# Designing a nanobody against a Microbulbifer DUF2383 protein

How does a binder hold on to a surface rich in carboxylates? Our site, on a DUF2383 domain-containing protein from Microbulbifer, is mostly helical and mixes acidic side chains with basic and hydrophobic ones. Whatever covers those charges must compensate for the water it displaces.

Here is the target: MTLMRSDRQVALRDLHLAMQESADLYQCTAEFLQDSAASKICNTLANERLRLAEQLEQEIRAEGELPSEPDRDKEAIEELQQRLETLFTEDQVAGVMGHRLEAERGMQAFLHNEDLSVLEEESSSLLAECRGAVDGAINRLVEFLGEP

Here is the starting nanobody: EVQLQASGGGLVQAGGSLRLSCAASGRSLIGRAAAWFRQAPGKEREFVTAISGFEGITSYTDSVKGRFTISRDNAKNTVYLEMNSLKPEDTAVYYCATSRGGGYRGLPNEDEYDYWGQGTQVTVSS

Predicted starting complex, target first:
Amino acid sequence: MTLMRSDRQVALRDLHLAMQESADLYQCTAEFLQDSAASKICNTLANERLRLAEQLEQEIRAEGELPSEPDRDKEAIEELQQRLETLFTEDQVAGVMGHRLEAERGMQAFLHNEDLSVLEEESSSLLAECRGAVDGAINRLVEFLGEP
Amino acid sequence: EVQLQASGGGLVQAGGSLRLSCAASGRSLIGRAAAWFRQAPGKEREFVTAISGFEGITSYTDSVKGRFTISRDNAKNTVYLEMNSLKPEDTAVYYCATSRGGGYRGLPNEDEYDYWGQGTQVTVSS
Repeated sequence: MTLMRSDRQVALRDLHLAMQESADLYQCTAEFLQDSAASKICNTLANERLRLAEQLEQEIRAEGELPSEPDRDKEAIEELQQRLETLFTEDQVAGVMGHRLEAERGMQAFLHNEDLSVLEEESSSLLAECRGAVDGAINRLVEFLGEP
Repeated sequence: EVQLQASGGGLVQAGGSLRLSCAASGRSLIGRAAAWFRQAPGKEREFVTAISGFEGITSYTDSVKGRFTISRDNAKNTVYLEMNSLKPEDTAVYYCATSRGGGYRGLPNEDEYDYWGQGTQVTVSS
């Protein structure tokens, strides 16, 4: 039994959880939306986040650890769906996609947190892929919402 | 380095309400999971509620569901706990905590949180 995780092990686990949570939320959002264009964007982004999470799982295993099992906490998923249903009662598509944009901007800030700098030595390509995915998602969401 | 300052505790009668605040300094709370724990006299510190770092997913211990609400205000770098319908068994020192990194779903384990406030006393009289 290990006594403590290294800074690298913590960073990999944090990044993995961020990508996995993001994928789960995009999947829920895609199922919630009745607009096919918005739902397709969310499904595409969900699949991208799942692929990144899978790559992070490989890195975690290479460190001699086991990744977290996919968390199918039914209560947490139902809470998210309920929040989506209640928070955006008018112009649901724009409101929901705006919420996703704000979440991606928070993720962008997280990806440049100094706590992740340890990954720039051995996992710099994967970290760069995560940053690129978030930048691309922001651009796509801004375009969808018609923002300048 | 994050420094946390919890406040808002006090004496309140059963059925009353309080709002606790946890102000962070040193670093932004953006992307960090945050939680409230409490410790009653003679008991182990226990999980009360948490909010995830990015998506605002919340979790609550069963005894406070429907009565307590965790929230955050990133502009003020502060996490809140709204406590309604307070009961004498809610009497405890309430501690706020945050993680070093993001991506947590607000897990209930104390060892997932790296920074802790000093606590604020909540006393609920019958």

Every structure and outcome here is computed, and none comes from an assay. Numbering runs sequentially along each chain, without an antibody scheme. Residues are the binder's unless I assign them to the target. Each mutant is built from, and compared with, the best design so far, which I call the reference.

1. We begin with R27K in CDR1, I57L in CDR2, and R100K and G102L in CDR3. The starting design has no reliable pose, so we cannot say what the old residues touch. Compared with the reference, the mutant shows about the same predicted affinity. It has no dependable placement either, and we keep the starting design.

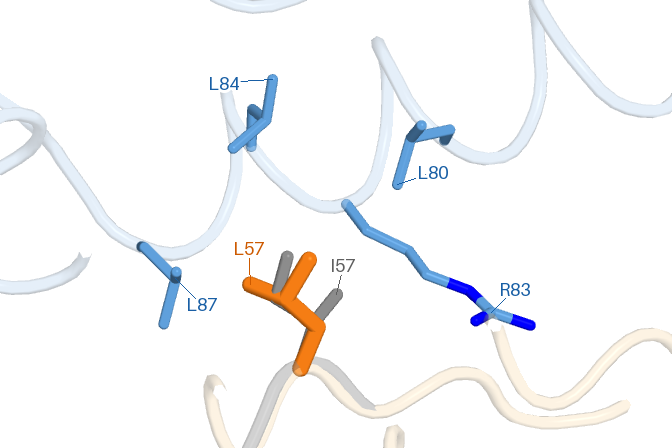
I57L near target L80, R83, L84 and L87, with the old binder laid onto the new pose, the old side chain gray, the new one orange and target residues blue. In every panel, a dashed line is a polar contact in that particular model; the discussion ignores those that don't recur across predictions.

2. Next come G31Q and R32Y in CDR1, again with no known contacts. Carrying these, the nanobody is expected to bind much like the reference. Its pose remains uncertain, and neither mutation is kept.

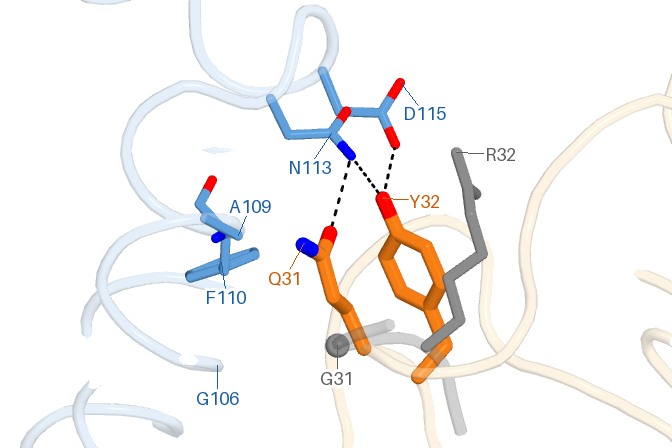
G31Q and R32Y near target A109, F110, N113 and D115.

3. Now F54Y in CDR2 joins R100G, P108R and D114H in CDR3. Introducing them raises predicted affinity, and this becomes the reference. A pose emerges: R108 forms salt bridges with target D73 and E75, Y54 rests on target M107, and G100 and H114 graze target D14. Arginine plausibly suits that acidic pair, but no mutation can take sole credit.

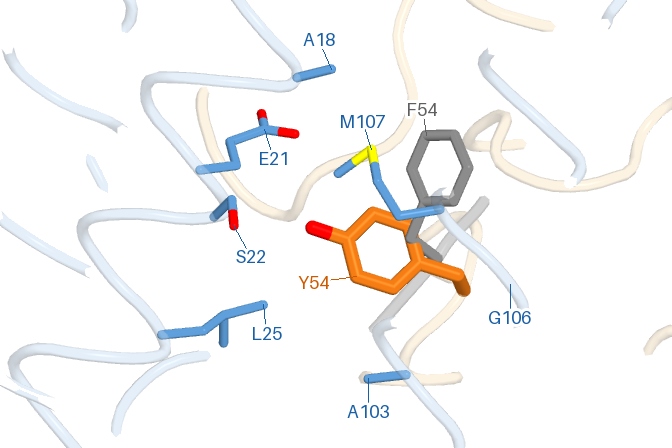
F54Y near target E21, L25 and M107.

4. S28T changes a CDR1 residue that brushes target N113, while Y54R replaces the ring on target M107. With these, modelled binding improves, and both carry forward. T28 remains peripheral. R54 lies against target G106 and M107 and pairs with target E21, so the likelier contributor is arginine, whose long stem can pack while its tip meets an acid.

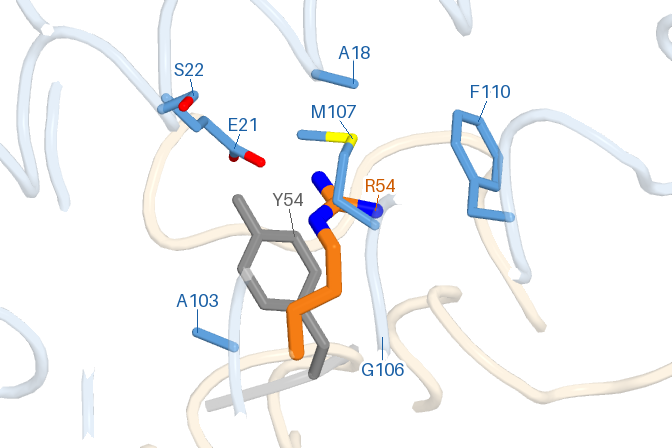
Y54R near target E21, G106 and M107.

5. In CDR3, R108P replaces the partner of target D73 and E75, and N109P changes a residue skimming target P70. The predicted consequence is a large loss, so the reference stays. No reliable pose survives, perhaps because adjacent prolines constrain the loop as well as removing its salt bridges.

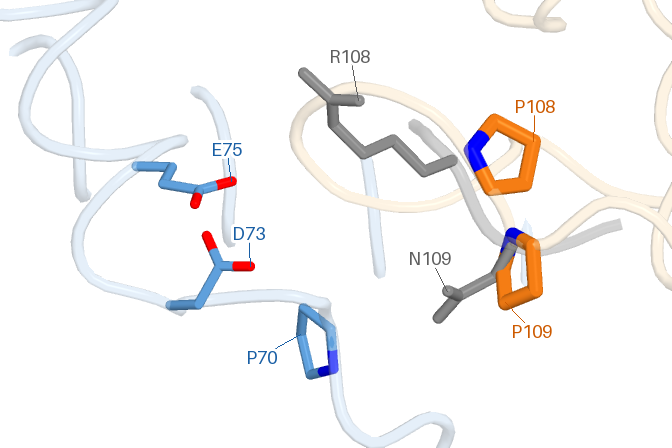
R108P and N109P near target P70, D73 and E75.

6. Consider Y104K and R105E in CDR3. Y104 nestles against target L25, A76, I77 and L80. R105 lies along target L17, E21, P70 and R72 and pairs with target D24. Both backbones hydrogen-bond to target E21. Against the reference, predicted affinity falls sharply, and we discard the mutant. The pose shifts, with K104 only grazing target E69 and D71 and E105 finding no lasting partner. Lysine probably suits the hydrophobic patch poorly, and nearby acids may repel glutamate.

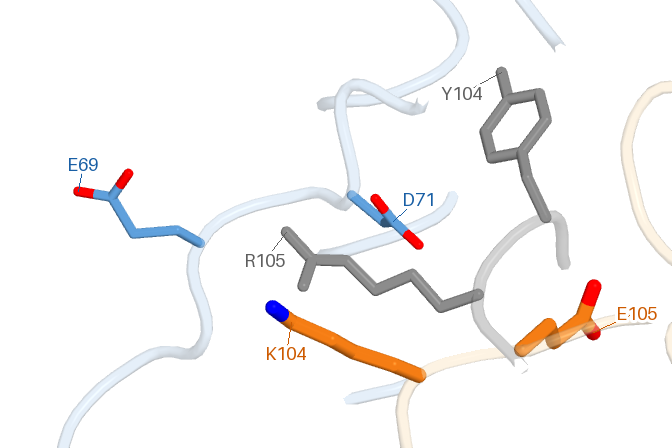
Y104K and R105E near target E69 and D71, with the old binder laid onto the new pose.

7. Y104N replaces that same ring, and E112K alters a CDR3 residue resting on target P70. This mutant is predicted to be a far weaker binder and is dropped. It cannot be placed reliably. Small, polar asparagine probably cannot cover the hydrophobic patch, though E112K may contribute.

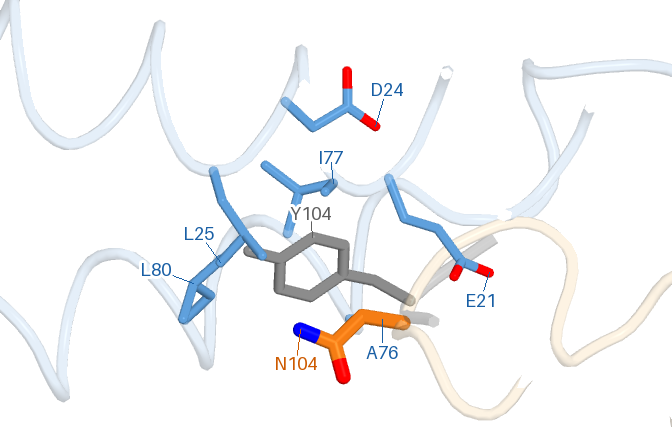
Y104N near target L25, A76, I77 and L80.

8. T58Y changes a CDR2 residue whose backbone bonds to target E79, and R105I removes the partner of target D24. Introducing them leaves predicted affinity about level, and the reference stays. Y58 just reaches target E79. I105 retains the backbone bond to target E21 and lies along target P70, D71 and R72, suggesting that the salt bridge is dispensable here.

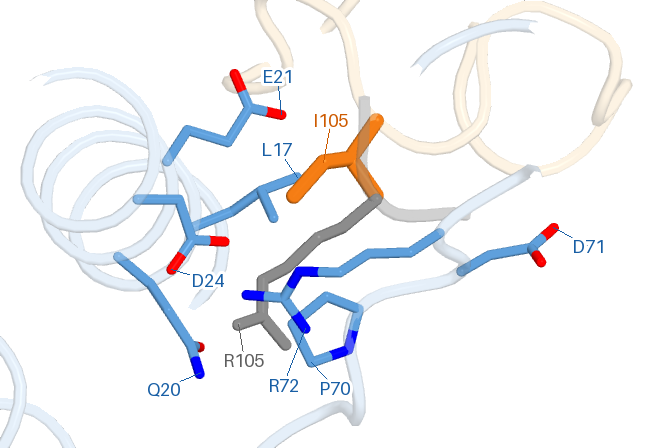
R105I near target E21, D24, P70 and R72.

9. Take T58P, G101R, Y104H and R108H together. G101 lightly touches target D14, L17 and E21, while the others supply the bond to target E79, the hydrophobic packing and the bridges to target D73 and E75. Modelled binding weakens greatly, and none is kept. In a shifted pose, R101 pairs with target D7 and D115 and H108 bonds to target E75, but H104 merely grazes target L17. The new salt bridges apparently cannot replace what is lost.

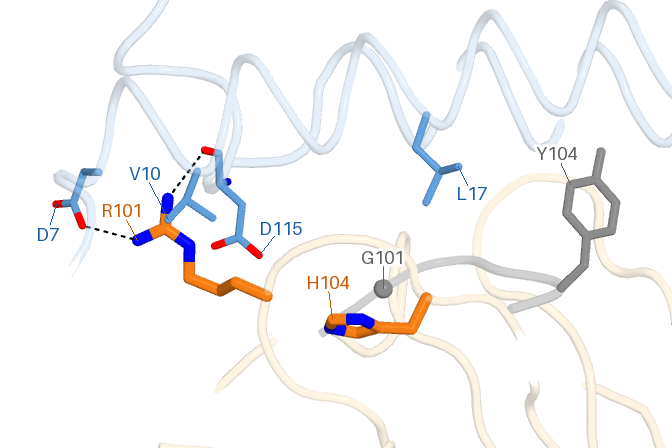
Y104H and G101R near target D7, V10, L17 and D115, with the old binder laid onto the new pose.

10. G102P and R105A alter two residues whose backbones bond to target E21. The computed result is a large loss of binding, so we keep the reference. There is no trustworthy pose to inspect, but proline lacks an amide hydrogen and alanine offers little packing, and either could matter.

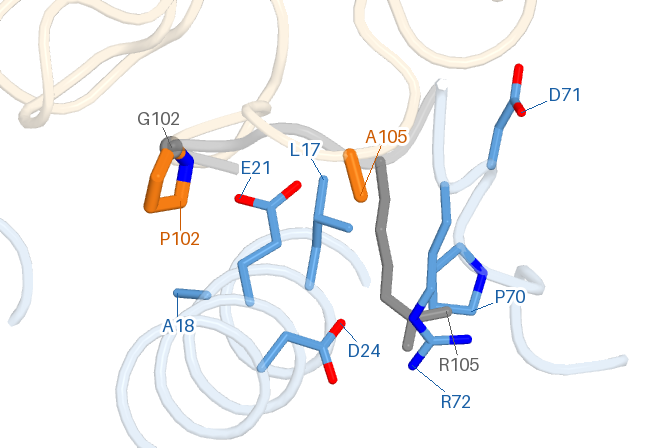
R105A and G102P near target L17, E21, D24 and P70.

11. T28S changes the light contact with target N113, and R105L replaces the arginine spanning target E21, D24 and P70. Relative to the reference, predicted affinity drops steeply, and the mutant is set aside. L105 still touches target E21, P70 and R72, but lacks the backbone bond that isoleucine preserves. That may separate the two, although their accompanying mutations also differ.

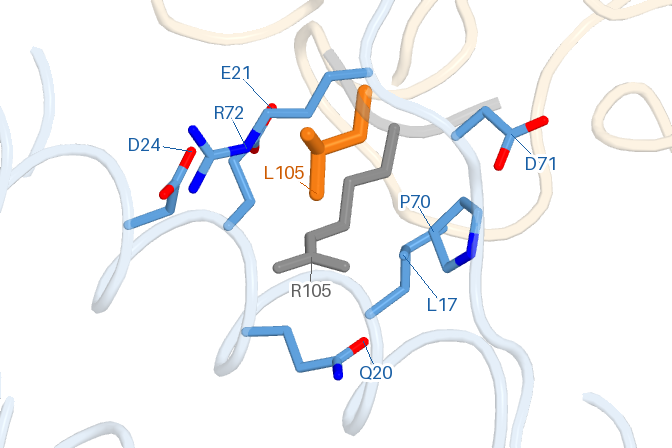
R105L near target E21, D24, P70 and R72.

12. R32G removes a side chain that pairs with target D14 and D115 and leans on target F110. G102N changes a glycine bonded to target E21. The mutant is expected to bind about as well as the reference, which stays. G32 has no stable contact, and N102 trades the bond for packing against target L17. The lost interactions seem either modest or compensated.

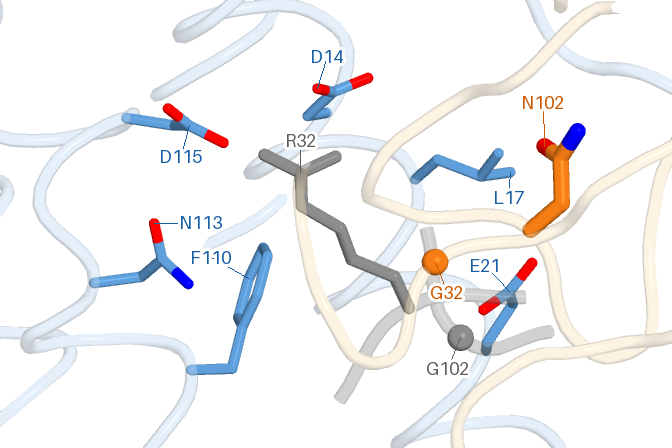
R32G and G102N near target D14, L17, E21 and D115.

13. G31F replaces a glycine that scarcely reaches target F110, and R32Y replaces the partner of target D14 and D115. Introducing them raises predicted affinity, giving a new reference. F31 covers target A109, F110 and N113. Y32 also meets target F110 and hydrogen-bonds to target N113 and D115, while R27 gains a salt bridge to target D14. Burying this patch under rings probably helps, although R32Y brings no gain alongside G31Q in the starting design.

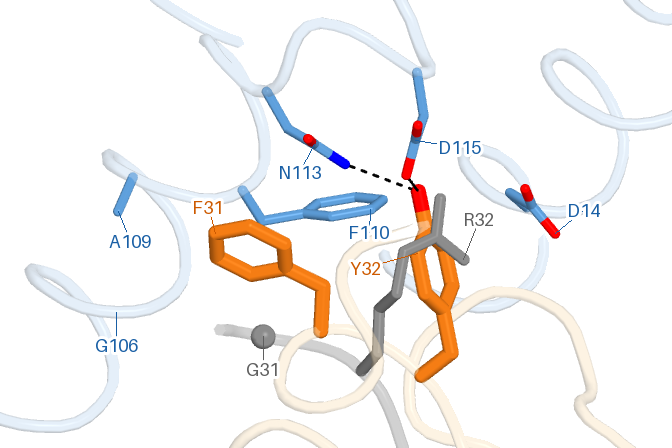
G31F and R32Y near target A109, F110, N113 and D115.

14. F31G takes the ring off that patch, and R54Y replaces the arginine paired with target E21. Modelled binding weakens, so the reference stands. G31 makes no lasting contact, and Y54 rests on target G106 and M107 without the salt bridge. Either loss could be responsible.

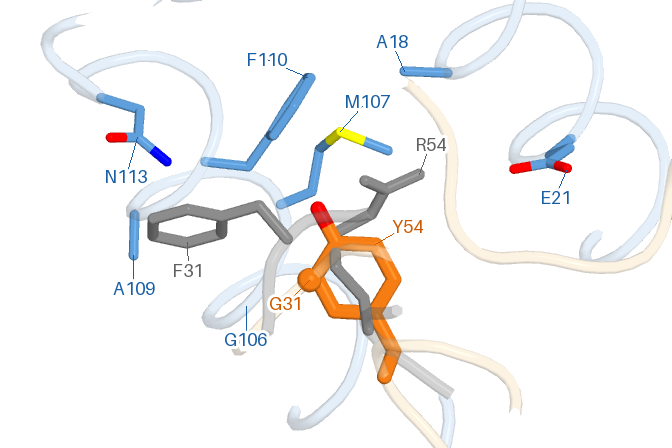
R54Y and F31G near target E21, M107 and F110.

15. Now we have E55R, S59A, Y104F and G106L. E55 touches target L25 and pairs with target R83 and R100, and S59 bonds to target D73 and E75. Y104 covers its hydrophobic patch, and G106 bonds backbone to backbone with target D71. The predicted effect is a large loss, and all are discarded. With no credible pose, contacts cannot explain it, and we cannot single out the missing tyrosine hydroxyl.

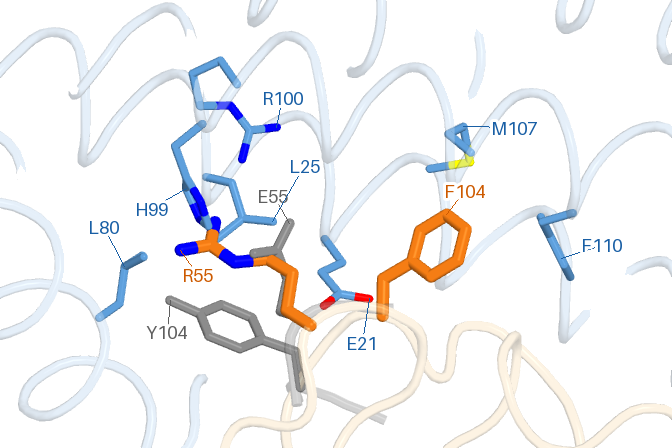
Y104F and E55R near target E21, L25, L80 and R100, with the mutant laid onto the earlier pose.

16. Y32R replaces the tyrosine against target F110, N113 and D115, and R54Y replaces the partner of target E21. Compared with the reference, predicted affinity is lower, and neither is kept. R32 regains its bridges to target D14 and D115, but Y54 only brushes target E21. The mutation shared with mutant 14 points toward arginine at 54 being useful, without isolating it.

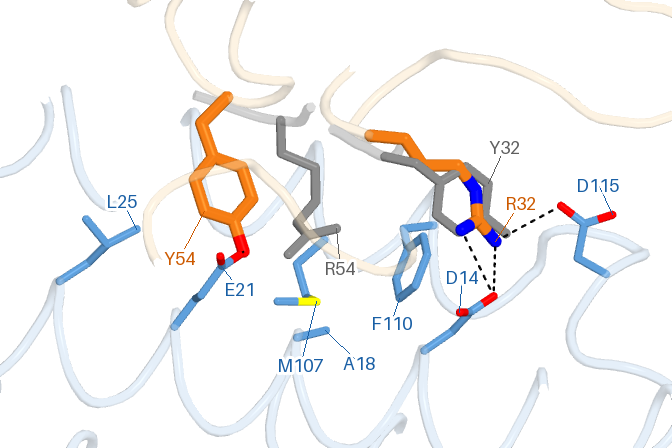
R54Y and Y32R near target D14, E21, F110 and D115.

17. Next are R54K, I57R, G101E and G106F. R54 pairs with target E21, I57 sits on target A76 and E79, G101 skims target L17 and E21, and G106 bonds to target D71. The mutant is predicted to bind far more weakly and is dropped. Its pose is unresolved. An added acid near target E21 could hurt, as could bulk at binder position 106, a feature shared with mutant 15.

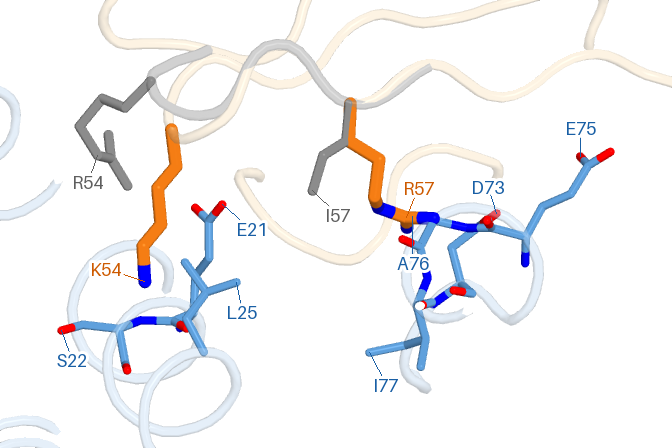
R54K and I57R near target E21, E75 and A76, with the mutant laid onto the earlier pose.

18. E55Y removes the acid paired with target R83 and R100, and I57Q changes the side chain on target A76 and E79. Introducing them raises predicted affinity, and both are kept. Y55 rests on target L25, Q57 makes only light contact, and R54 now reaches target F110. Burying less negative charge may help, but the contacts do not clearly explain the gain.

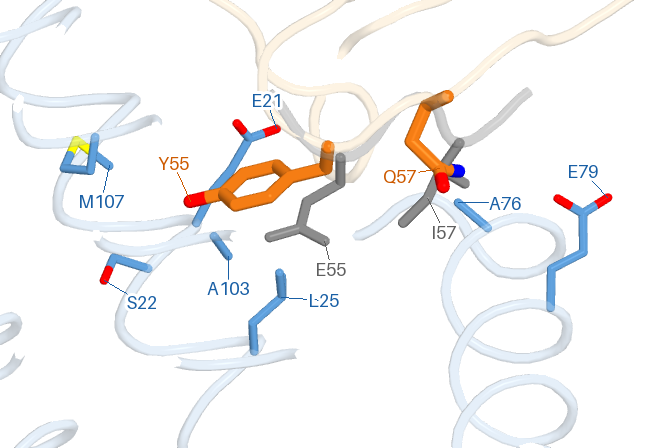
E55Y and I57Q near target L25, A76 and E79.

Mutant 18 is the best design overall, with a confidently modelled interface and far better predicted binding than the start. It carries S28T, G31F, R32Y, F54R, E55Y, I57Q, R100G, P108R and D114H.

Here is its sequence: EVQLQASGGGLVQAGGSLRLSCAASGRTLIFYAAAWFRQAPGKEREFVTAISGRYGQTSYTDSVKGRFTISRDNAKNTVYLEMNSLKPEDTAVYYCATSGGGGYRGLRNEDEYHYWGQGTQVTVSS

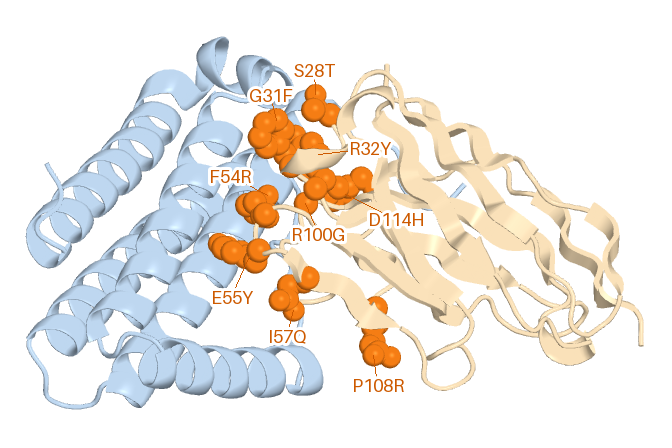
The final complex, with the target pale blue, the binder pale orange and side chains that differ from the start as orange spheres.

So what does this target want? The predictions favor a CDR3 whose backbone, from 102 to 105, hydrogen-bonds to target E21. They favor tyrosine at 104 against target L25, A76 and L80, and a residue at 105 that packs along target P70 and R72 while preserving its backbone bond, as arginine and isoleucine do.

Around that core, they favor arginines at 54 and 108, facing target E21 and E75, and aromatic rings at 31 and 32 over target F110. Tyrosine at 55 with glutamine at 57 is also preferred, despite the salt bridges given up.

Because the mutations come in groups, the cautions are inferences too. The predictions argue against the prolines tried in CDR3, small polar or charged replacements at 104, glutamate, alanine or leucine at 105, and bulky side chains in place of the binder's G106.